The target was a helix-turn-helix transcriptional regulator from Roseobacteraceae.

Target sequence: MCRCTFAEMKEFAMQAKTYSIDEFCSVFGLSRSSYYRLRKAGAGPRVAKIGGRVVVPAAVADKWLAQRTEAST

Starting nanobody, numbered sequentially along the chain: QVQLVESGGGLVQAGGSLRLSCAASGYIDFLIPYGWYRQAPGKERELVAGILVYEPITYYADSVKGRFTISRDNAKNTVYLQMNSLKPEDTAVYYCAALDVDEGLKLYWGQGTQVTVSS

This is the structural model for those sequences.
């Protein structure tokens, strides 16, 4: 059976370190309500849909935090 | 907008070596898995090697294990494929691919670079 190139890369991506939304909030010191407020304002981390779940890849989370701390005075 | 550009292909005798490069530019922060694919004439495109950036996780097809090495230079946003002990059956167009893990999960491809291994 022929395997799609997209499916191969998606399956490989599933091995990347990710956070669930709860894990992201815990690690980054956010309440669930603060997270959703940031997301509604367009200021939350970008998310991926992998295996039917919404996750924040760890590399993405780290870059999100760096972008926000660079805006501090 | 993401662009992947391959280089380093060419003609080489069997037993020789080549190093392929895949330079990524544009909005690349969310490109997490990179892969090298190859396609020989009349055959389907096949995944040869893969790497997760920022993590020590790699993949190799059985046909290239021990001969090929995938690596990344984060400062240059470039993924490499070192190809050693090349065989005529390694002859193909080699493509760099990367998956943007942002919401859309979009797969990007380079233009391809020809590798020809002669006897």
């Amino acid at each position: 059976m022929c395997r799609c190139t997209f499916a191969e890369m998606k399956e490989f991506a599933m091995q990347a370190k990710t956070y669930s939304i709860d894990e992201f909030c815990s690690v980054f010191g956010l309440s669930r309500s603060s997270y959703y407020r940031l997301r509604k304002a367009g200021a939350g981390p970008r998310v991926a849909k992998i295996g039917g779940r919404v996750v924040v890849p760890a590399a993405v989370a780290d870059k999100w935090l760096a972008q926000r701390t660079e805006a501090s005075t | 907008q993401v662009q992947l550009v391959e280089s380093g292909g060419g003609l080489v005798q069997a037993g020789g070596s080549l190093r392929l490069s895949c330079a990524a530019s544009g909005y690349i922060d969310f490109l997490i898995p990179y892969g090298w694919y190859r396609q020989a004439p009349g055959k389907e495109r096949e995944l040869v090697a893969g790497i997760l950036v920022y993590e020590p996780i790699t993949y190799y097809a059985d046909s290239v294990k021990g001969r090929f090495t995938i690596s990344r230079d984060n400062a240059k946003n470039t993924v490499y494929l070192q190809m050693n002990s090349l065989k005529p059956e390694d002859t193909a167009v080699y493509y760099c691919a990367a998956l943007d893990v942002d919401e859309g999960l979009k797969l990007y491809w380079g233009q391809g670079t020809q590798v020809t291994v002669s006897s």

All structures and changes in binding described here were predicted by a computational model that assessed the interfaces, and none was measured.

The first design carried Y27D, which left the nanobody about as likely to bind, by the model, as before. Y27, in CDR1, had made no persistent contact with the target, whereas D27 formed a salt bridge with R46 in a target loop. An aspartate is a natural partner for arginine, but the binder's D102 already paired with R46 in the starting design, so another acid may have had little to add. The starting design remained the incumbent.

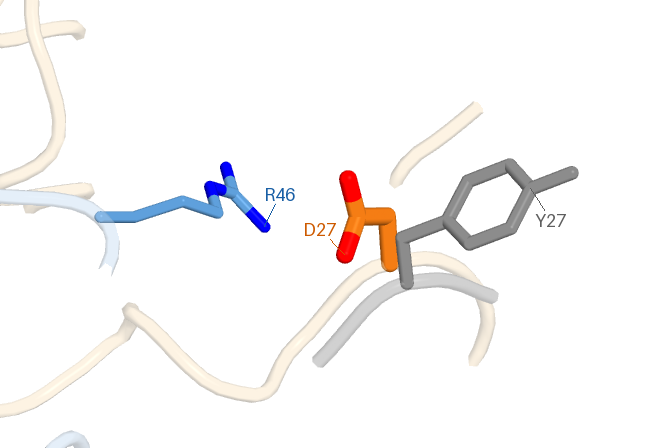
Y27D beside target R46, with the old side chain in gray, the new one in orange and target residues in blue. The close-ups each come from a single predicted structure, whose polar contacts are dashed; some don't hold up in repeat predictions, and the text doesn't count them.

G50A/L52A/A98F was computed to be strongly unfavorable and was discarded. In the incumbent, L52 of CDR2 lay against target F12, Q15 and A16, where a helix runs into a loop. G50 only grazed target F12, and A98 of CDR3 only grazed target M9. The model could not place the variant reliably, so its new contacts were unknown. Shortening L52 would remove nonpolar surface, while enlarging the two small residues could crowd the helix, and either effect might have contributed.

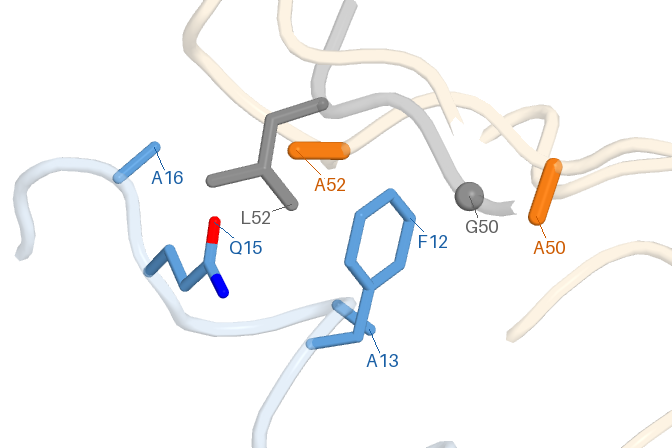
L52A and G50A near target F12, A13, Q15 and A16.

With L31I, predicted binding was essentially unchanged. Neither the leucine nor the isoleucine at this CDR1 position kept up a contact with the target. An exchange between similar hydrophobic side chains that do not engage the partner would be expected to matter little. The incumbent kept L31.

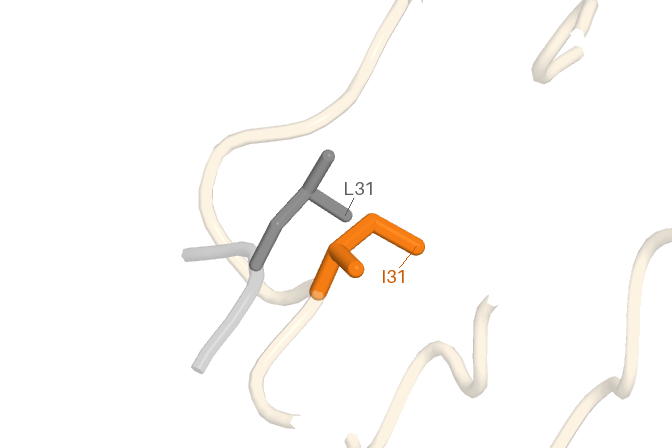
L31I, with no target residue near enough to be drawn.

F30V/I57R/T58I made the nanobody less likely to bind, by the model. F30 of CDR1 had rested on target R46 and V60, and I57 of CDR2 on target F12 and Q15, while T58 had only brushed F12. No dependable bound structure emerged for the variant. Placing a charged arginine where isoleucine had covered an aromatic ring was one plausible cost, but it could not be separated from the other edits. None was retained.

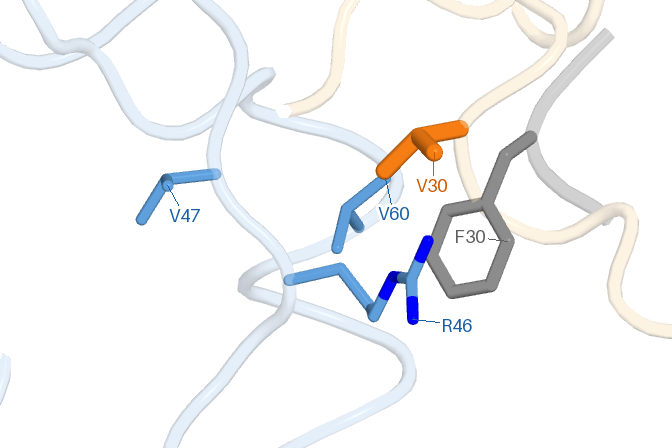
F30V near target R46, V47 and V60.

The combination F30K/G35Y/V101I was computed to be unfavorable, and the incumbent stood. Before the edits, F30 met target R46 and V60, G35 of CDR1 lay just within reach of target M9, and V101 of CDR3 touched A48 on a target strand. The variant's position on the target was uncertain. A lysine near R46 could have been repelled, and a tyrosine may not have fitted the space left by glycine, although neither explanation was tested alone.

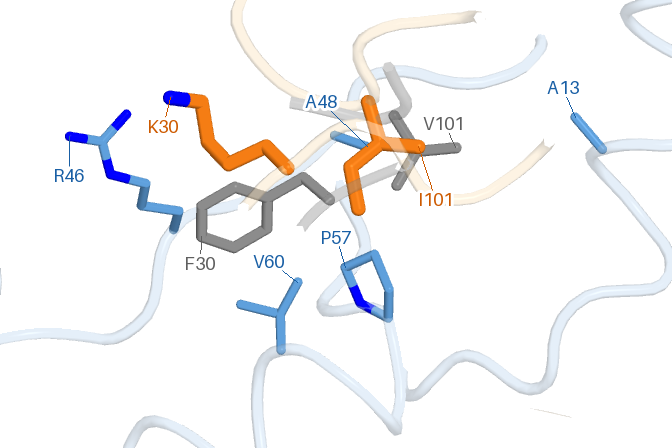
V101I and F30K among target A13, R46, A48, P57 and V60.

The single edit E55F lowered the likelihood of binding, by the model, and was rejected. E55 of CDR2 had lain along target A16 and K17 and made a hydrogen bond to the K17 backbone. Although the variant could not be positioned with confidence, a phenylalanine side chain cannot accept such a bond as a carboxylate does. The result suggested that this target loop was better served by a polar partner than by added hydrophobic bulk.

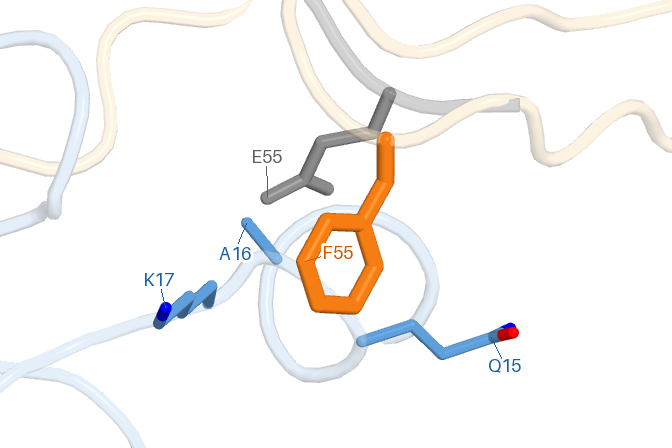
E55F near target Q15, A16 and K17, with the variant laid onto the earlier design's pose.

For Y34M/L52Y, the computed effect was very unfavorable. Y34 of CDR1 had made only glancing contact with target M9 and F12, whereas L52 had been well seated against F12, Q15 and A16. The model gave no trustworthy arrangement for the new complex. Tyrosine may have been too large for the leucine's place, or the loss of the Y34 ring may have disturbed the nanobody's own loop. Both edits were dropped.

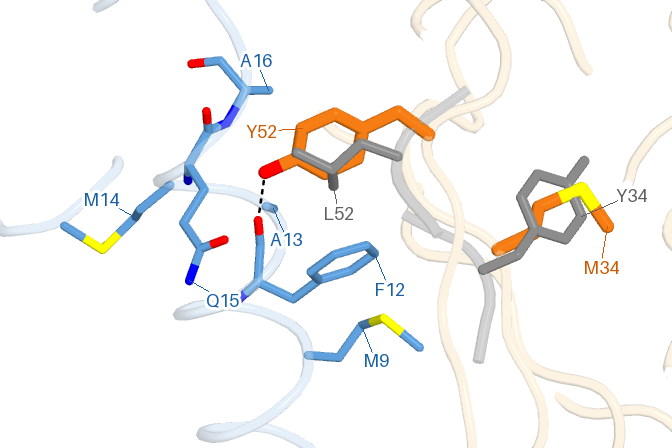
L52Y and Y34M beside target M9 and the stretch from F12 to A16.

F30L/P33G/G50K also came out less likely to bind, by the model, and was set aside. P33 of CDR1 had sat on M9, F12 and A13 of the target helix, G50 had been marginally in touch with F12, and F30 had contacted R46 and V60. The variant's binding mode was unresolved. Glycine would remove both the nonpolar ring and the rigidity of proline, and lysine would bring a long, charged chain toward F12. The share of each edit in the loss was unknown.

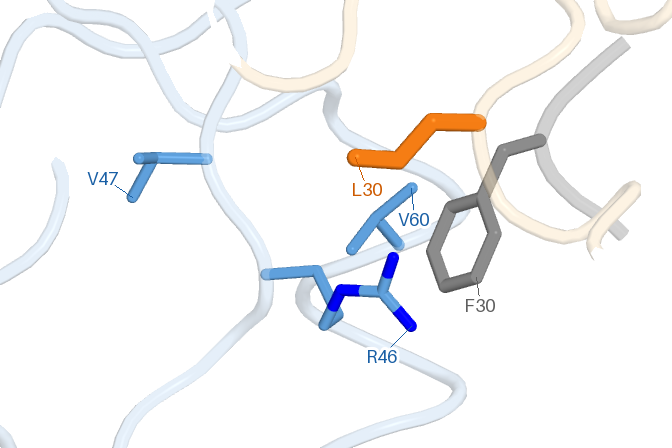
F30L near target R46, V47 and V60.

Y54R/D100V was computed to be favorable and became the incumbent. Y54 of CDR2 had touched only target A59. R54 lay along both A58 and A59 and formed a salt bridge with D62 on the same target helix. Arginine plausibly suited this site because its aliphatic stem could cover the alanines while its charged tip reached the aspartate. Position 100 in CDR3 had no lasting target contact as either residue, but an indirect contribution from D100V could not be excluded. Elsewhere, binder I32 gained contact with target P57 and binder L105 with target K10 and A48, while binder D29 lost its salt bridge to target K63.

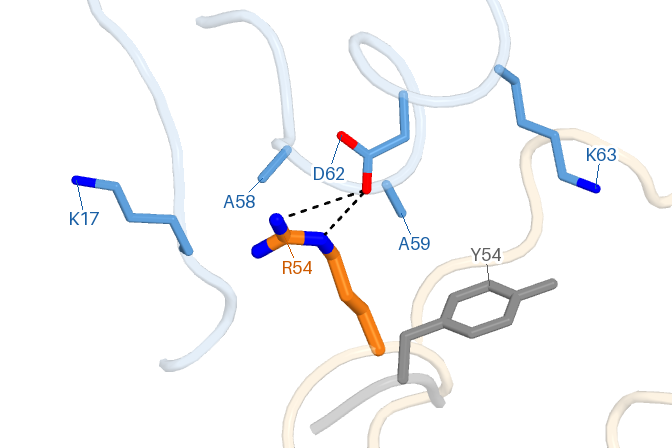
Y54R with target K17, A58, A59, D62 and K63.

R54I/I57N left the design much less likely to bind, by the model, than this new incumbent. R54 had engaged target A58, A59 and D62, and I57 had covered target F12 and Q15. No reliable complex was obtained, but the chemistry pointed to two possible costs. Isoleucine could not form the salt bridge to D62, and asparagine offered a polar amide to a site built around a phenylalanine. R54 and I57 were kept.

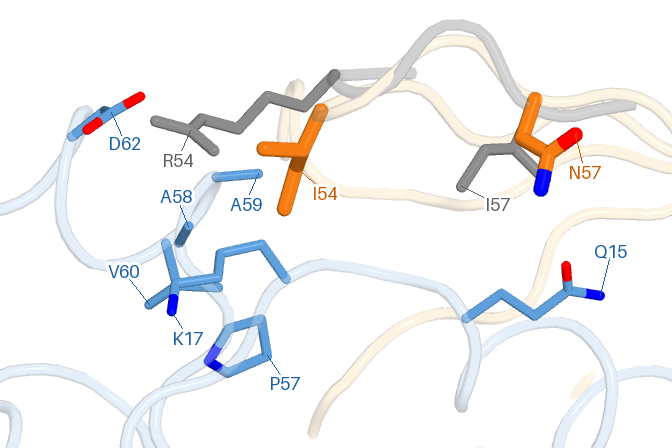
R54I and I57N near target Q15, K17, P57 to V60 and D62, with the variant laid onto the earlier design's pose.

V101L was computed to be roughly neutral. In the incumbent, V101 touched target A48 and V60, and the longer leucine kept these while also reaching R46, V47 and P57. This largely nonpolar patch thus accommodated the larger side chain, but the wider contact brought no clear predicted benefit, for reasons the structure did not reveal. The edit was not carried forward from this design.

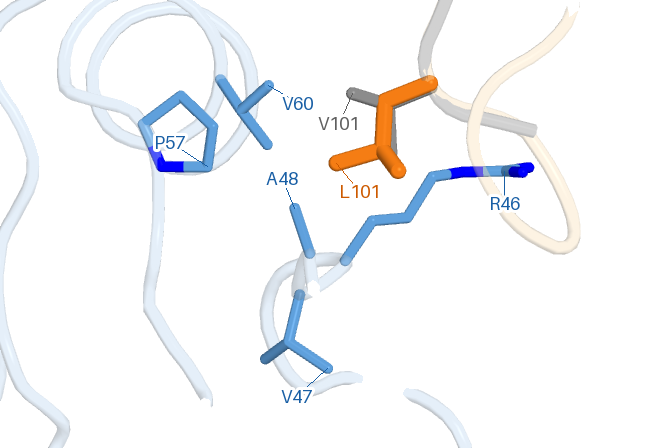
V101L against target R46, V47, A48, P57 and V60.

Y27D, now made on the Y54R/D100V background, rendered the nanobody more likely to bind, by the model. In this incumbent Y27 leaned on target R46 and hydrogen-bonded to it. D27 replaced that interaction with a salt bridge, and the bridge from binder D102 to R46 disappeared. The arginine therefore changed acidic partners, and position 27 may have offered the better geometry in this setting. Since the same edit had been neutral in the starting design, its value evidently depended on the rest of the binder. The design became the incumbent.

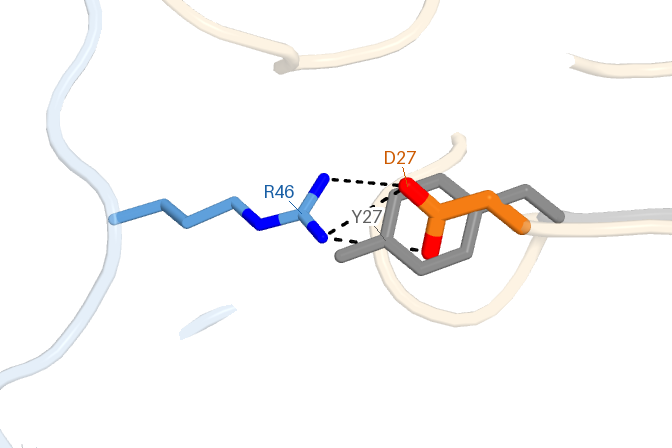
Y27D and target R46 on the Y54R/D100V background.

On its own, F30E was computed to be unfavorable, and it was not adopted. The glutamate still touched target R46 and V60, as the phenylalanine had, but the surrounding interactions shifted. R46 lost its salt bridge with binder D27 and paired with D102 again, while binder V101 lost both its backbone hydrogen bond to R46 and its contact with V60. An extra negative charge beside the nonpolar V60 may have been poorly accommodated, unsettling the arrangement around the arginine without forming a bridge of its own.

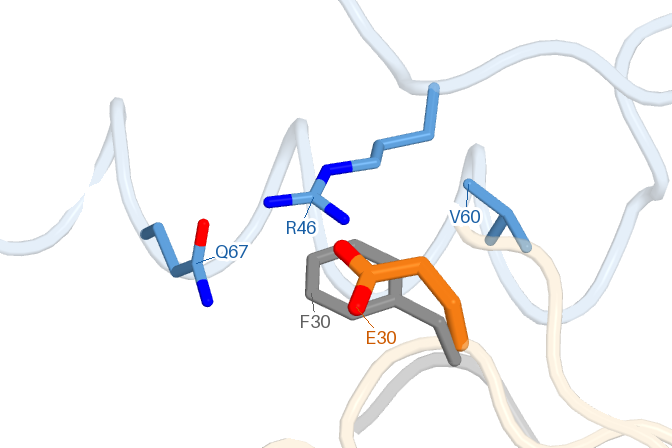
F30E near target R46, V60 and Q67.

G35A/L52Y/L99V made binding far less likely, by the model, and the incumbent was unchanged. Some local contacts grew: A35 settled against target M9, which glycine had only skimmed, and Y52 kept the leucine's contacts with F12, Q15 and A16 while adding a hydrogen bond to the F12 backbone. In CDR3, however, L99 had spanned target F6, M9 and K10, whereas V99 reached only M9 and A13. Binder L105 gained target M14 but lost F6, I57 lost target Q15, and framework Y37 lost its hydrogen bond to the target T5 backbone. Together the edits appeared to shift the nanobody's fit along the helix, loosening its hold near T5 and F6 by more than the new contacts could repay.

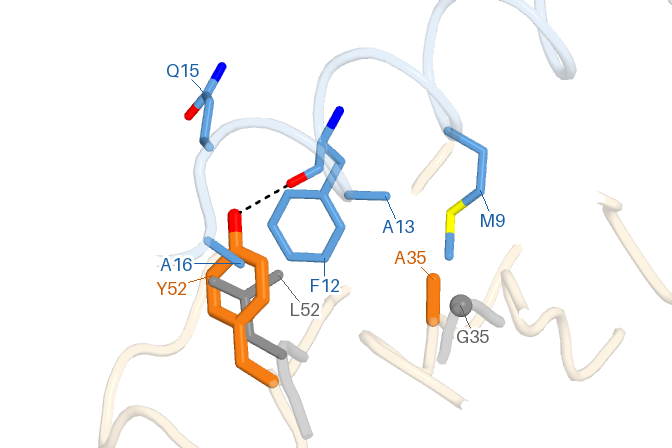
L52Y and G35A with target M9, F12, A13, Q15 and A16.

F30G/V101L/D102G was computed to be strongly favorable and took over as the incumbent. G30 retained only a trace of the phenylalanine's contact with target R46 and V60. L101 preserved the backbone hydrogen bond to R46 and the contacts with R46, V47 and A48, and reached P57 in place of V60. Position 102 was only marginally in contact with R46 before and after. Elsewhere, binder I57 gained contact with target F12, and L105 lost target A48.

These modest contact changes did not account for so large a gain. Removing the ring and a spare negative charge may have let CDR1 and CDR3 settle more easily around R46. V101L alone had been neutral on an earlier background, and neither glycine was tested separately, so the credit belonged to the combination.

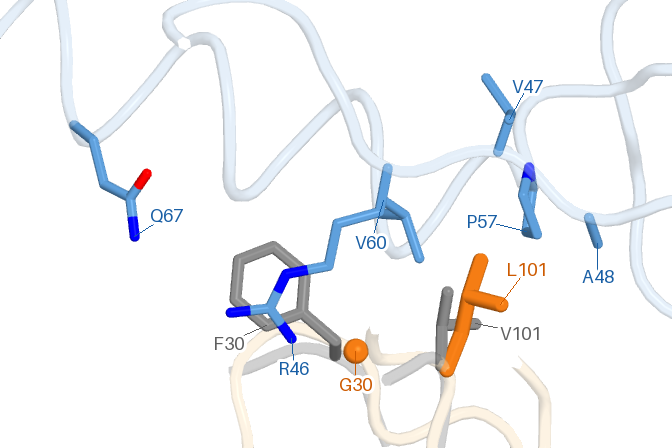
V101L and F30G among target R46, V47, A48, P57, V60 and Q67.

With R54V/I57L, the design was much less likely to bind, by the model, and both edits were discarded. V54 still touched target A58 and A59 but lacked the arginine's salt bridge to D62. L57 met target F12 and Q15 as isoleucine had, although binder L52 lost its contact with Q15. The missing charge pair was the most evident cost, consistent with the earlier design containing R54I. Both designs also altered position 57, however, so neither isolated the role of R54.

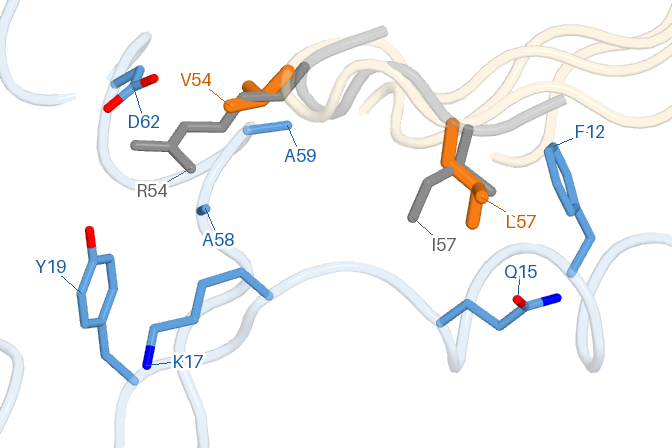
R54V and I57L near target F12, Q15, K17, Y19, A58, A59 and D62.

D29E/L52T/R54K was computed to be unfavorable and did not displace the incumbent. D29 of CDR1 had touched target K63 and hydrogen-bonded to Q67. E29 kept the hydrogen bond but exchanged the K63 contact for a salt bridge with R46. K54 maintained the contacts with A58 and A59 and the bridge to D62. T52 touched only F12, giving up the leucine's reach to Q15 and A16. Because the charge pair at position 54 survived, reduced coverage by the short, polar threonine was a plausible cause, though the other edits may have contributed.

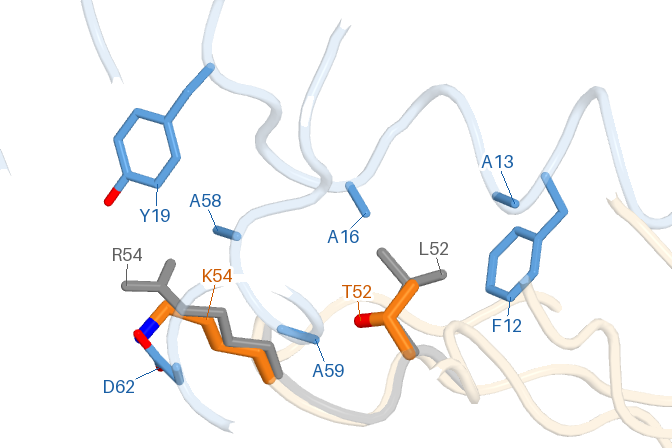
R54K and L52T near target F12, A13, A16, Y19, A58, A59 and D62.

The best design overall carried Y27D/F30G/Y54R/D100V/V101L/D102G. It was far more likely to bind, by the model, than the starting nanobody, and its interface was predicted with confidence.

Final sequence: QVQLVESGGGLVQAGGSLRLSCAASGDIDGLIPYGWYRQAPGKERELVAGILVREPITYYADSVKGRFTISRDNAKNTVYLQMNSLKPEDTAVYYCAALVLGEGLKLYWGQGTQVTVSS

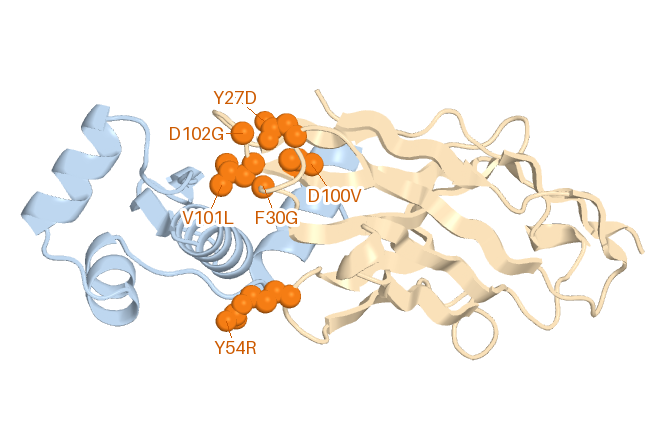
The whole final complex, with the target in pale blue, the binder in pale orange and the side chains that differ from the start as orange spheres.

The predictions favored a binder that covered the target helix from T5 to Q15 with mostly nonpolar side chains. Binder L99, L105, L107 and W109 covered the end around T5, F6, M9 and K10, with Y37 hydrogen-bonding to T5 and E8. P33, L52, I57 and Y59 surrounded target F12. Nearby, binder I32 met target A13 and P57, and an aliphatic residue at 101 occupied the V47/A48 patch while its backbone bonded to R46.

Around this core, the predictions favored specific polar partners: an acid at binder position 27 for target R46, a long basic residue at 54 for D62, glutamate at 55 for the K17 backbone, and D29 within reach of Q67. Glycines at 30 and 102 were favored in combination with L101. The single edits to avoid were F30E and E55F. Designs that replaced L52 or I57, put a short hydrophobic residue at 54, shortened L99 or enlarged G35 or G50 also fared poorly, although always with other edits present. Added contacts or salt bridges did not by themselves ensure better predicted binding.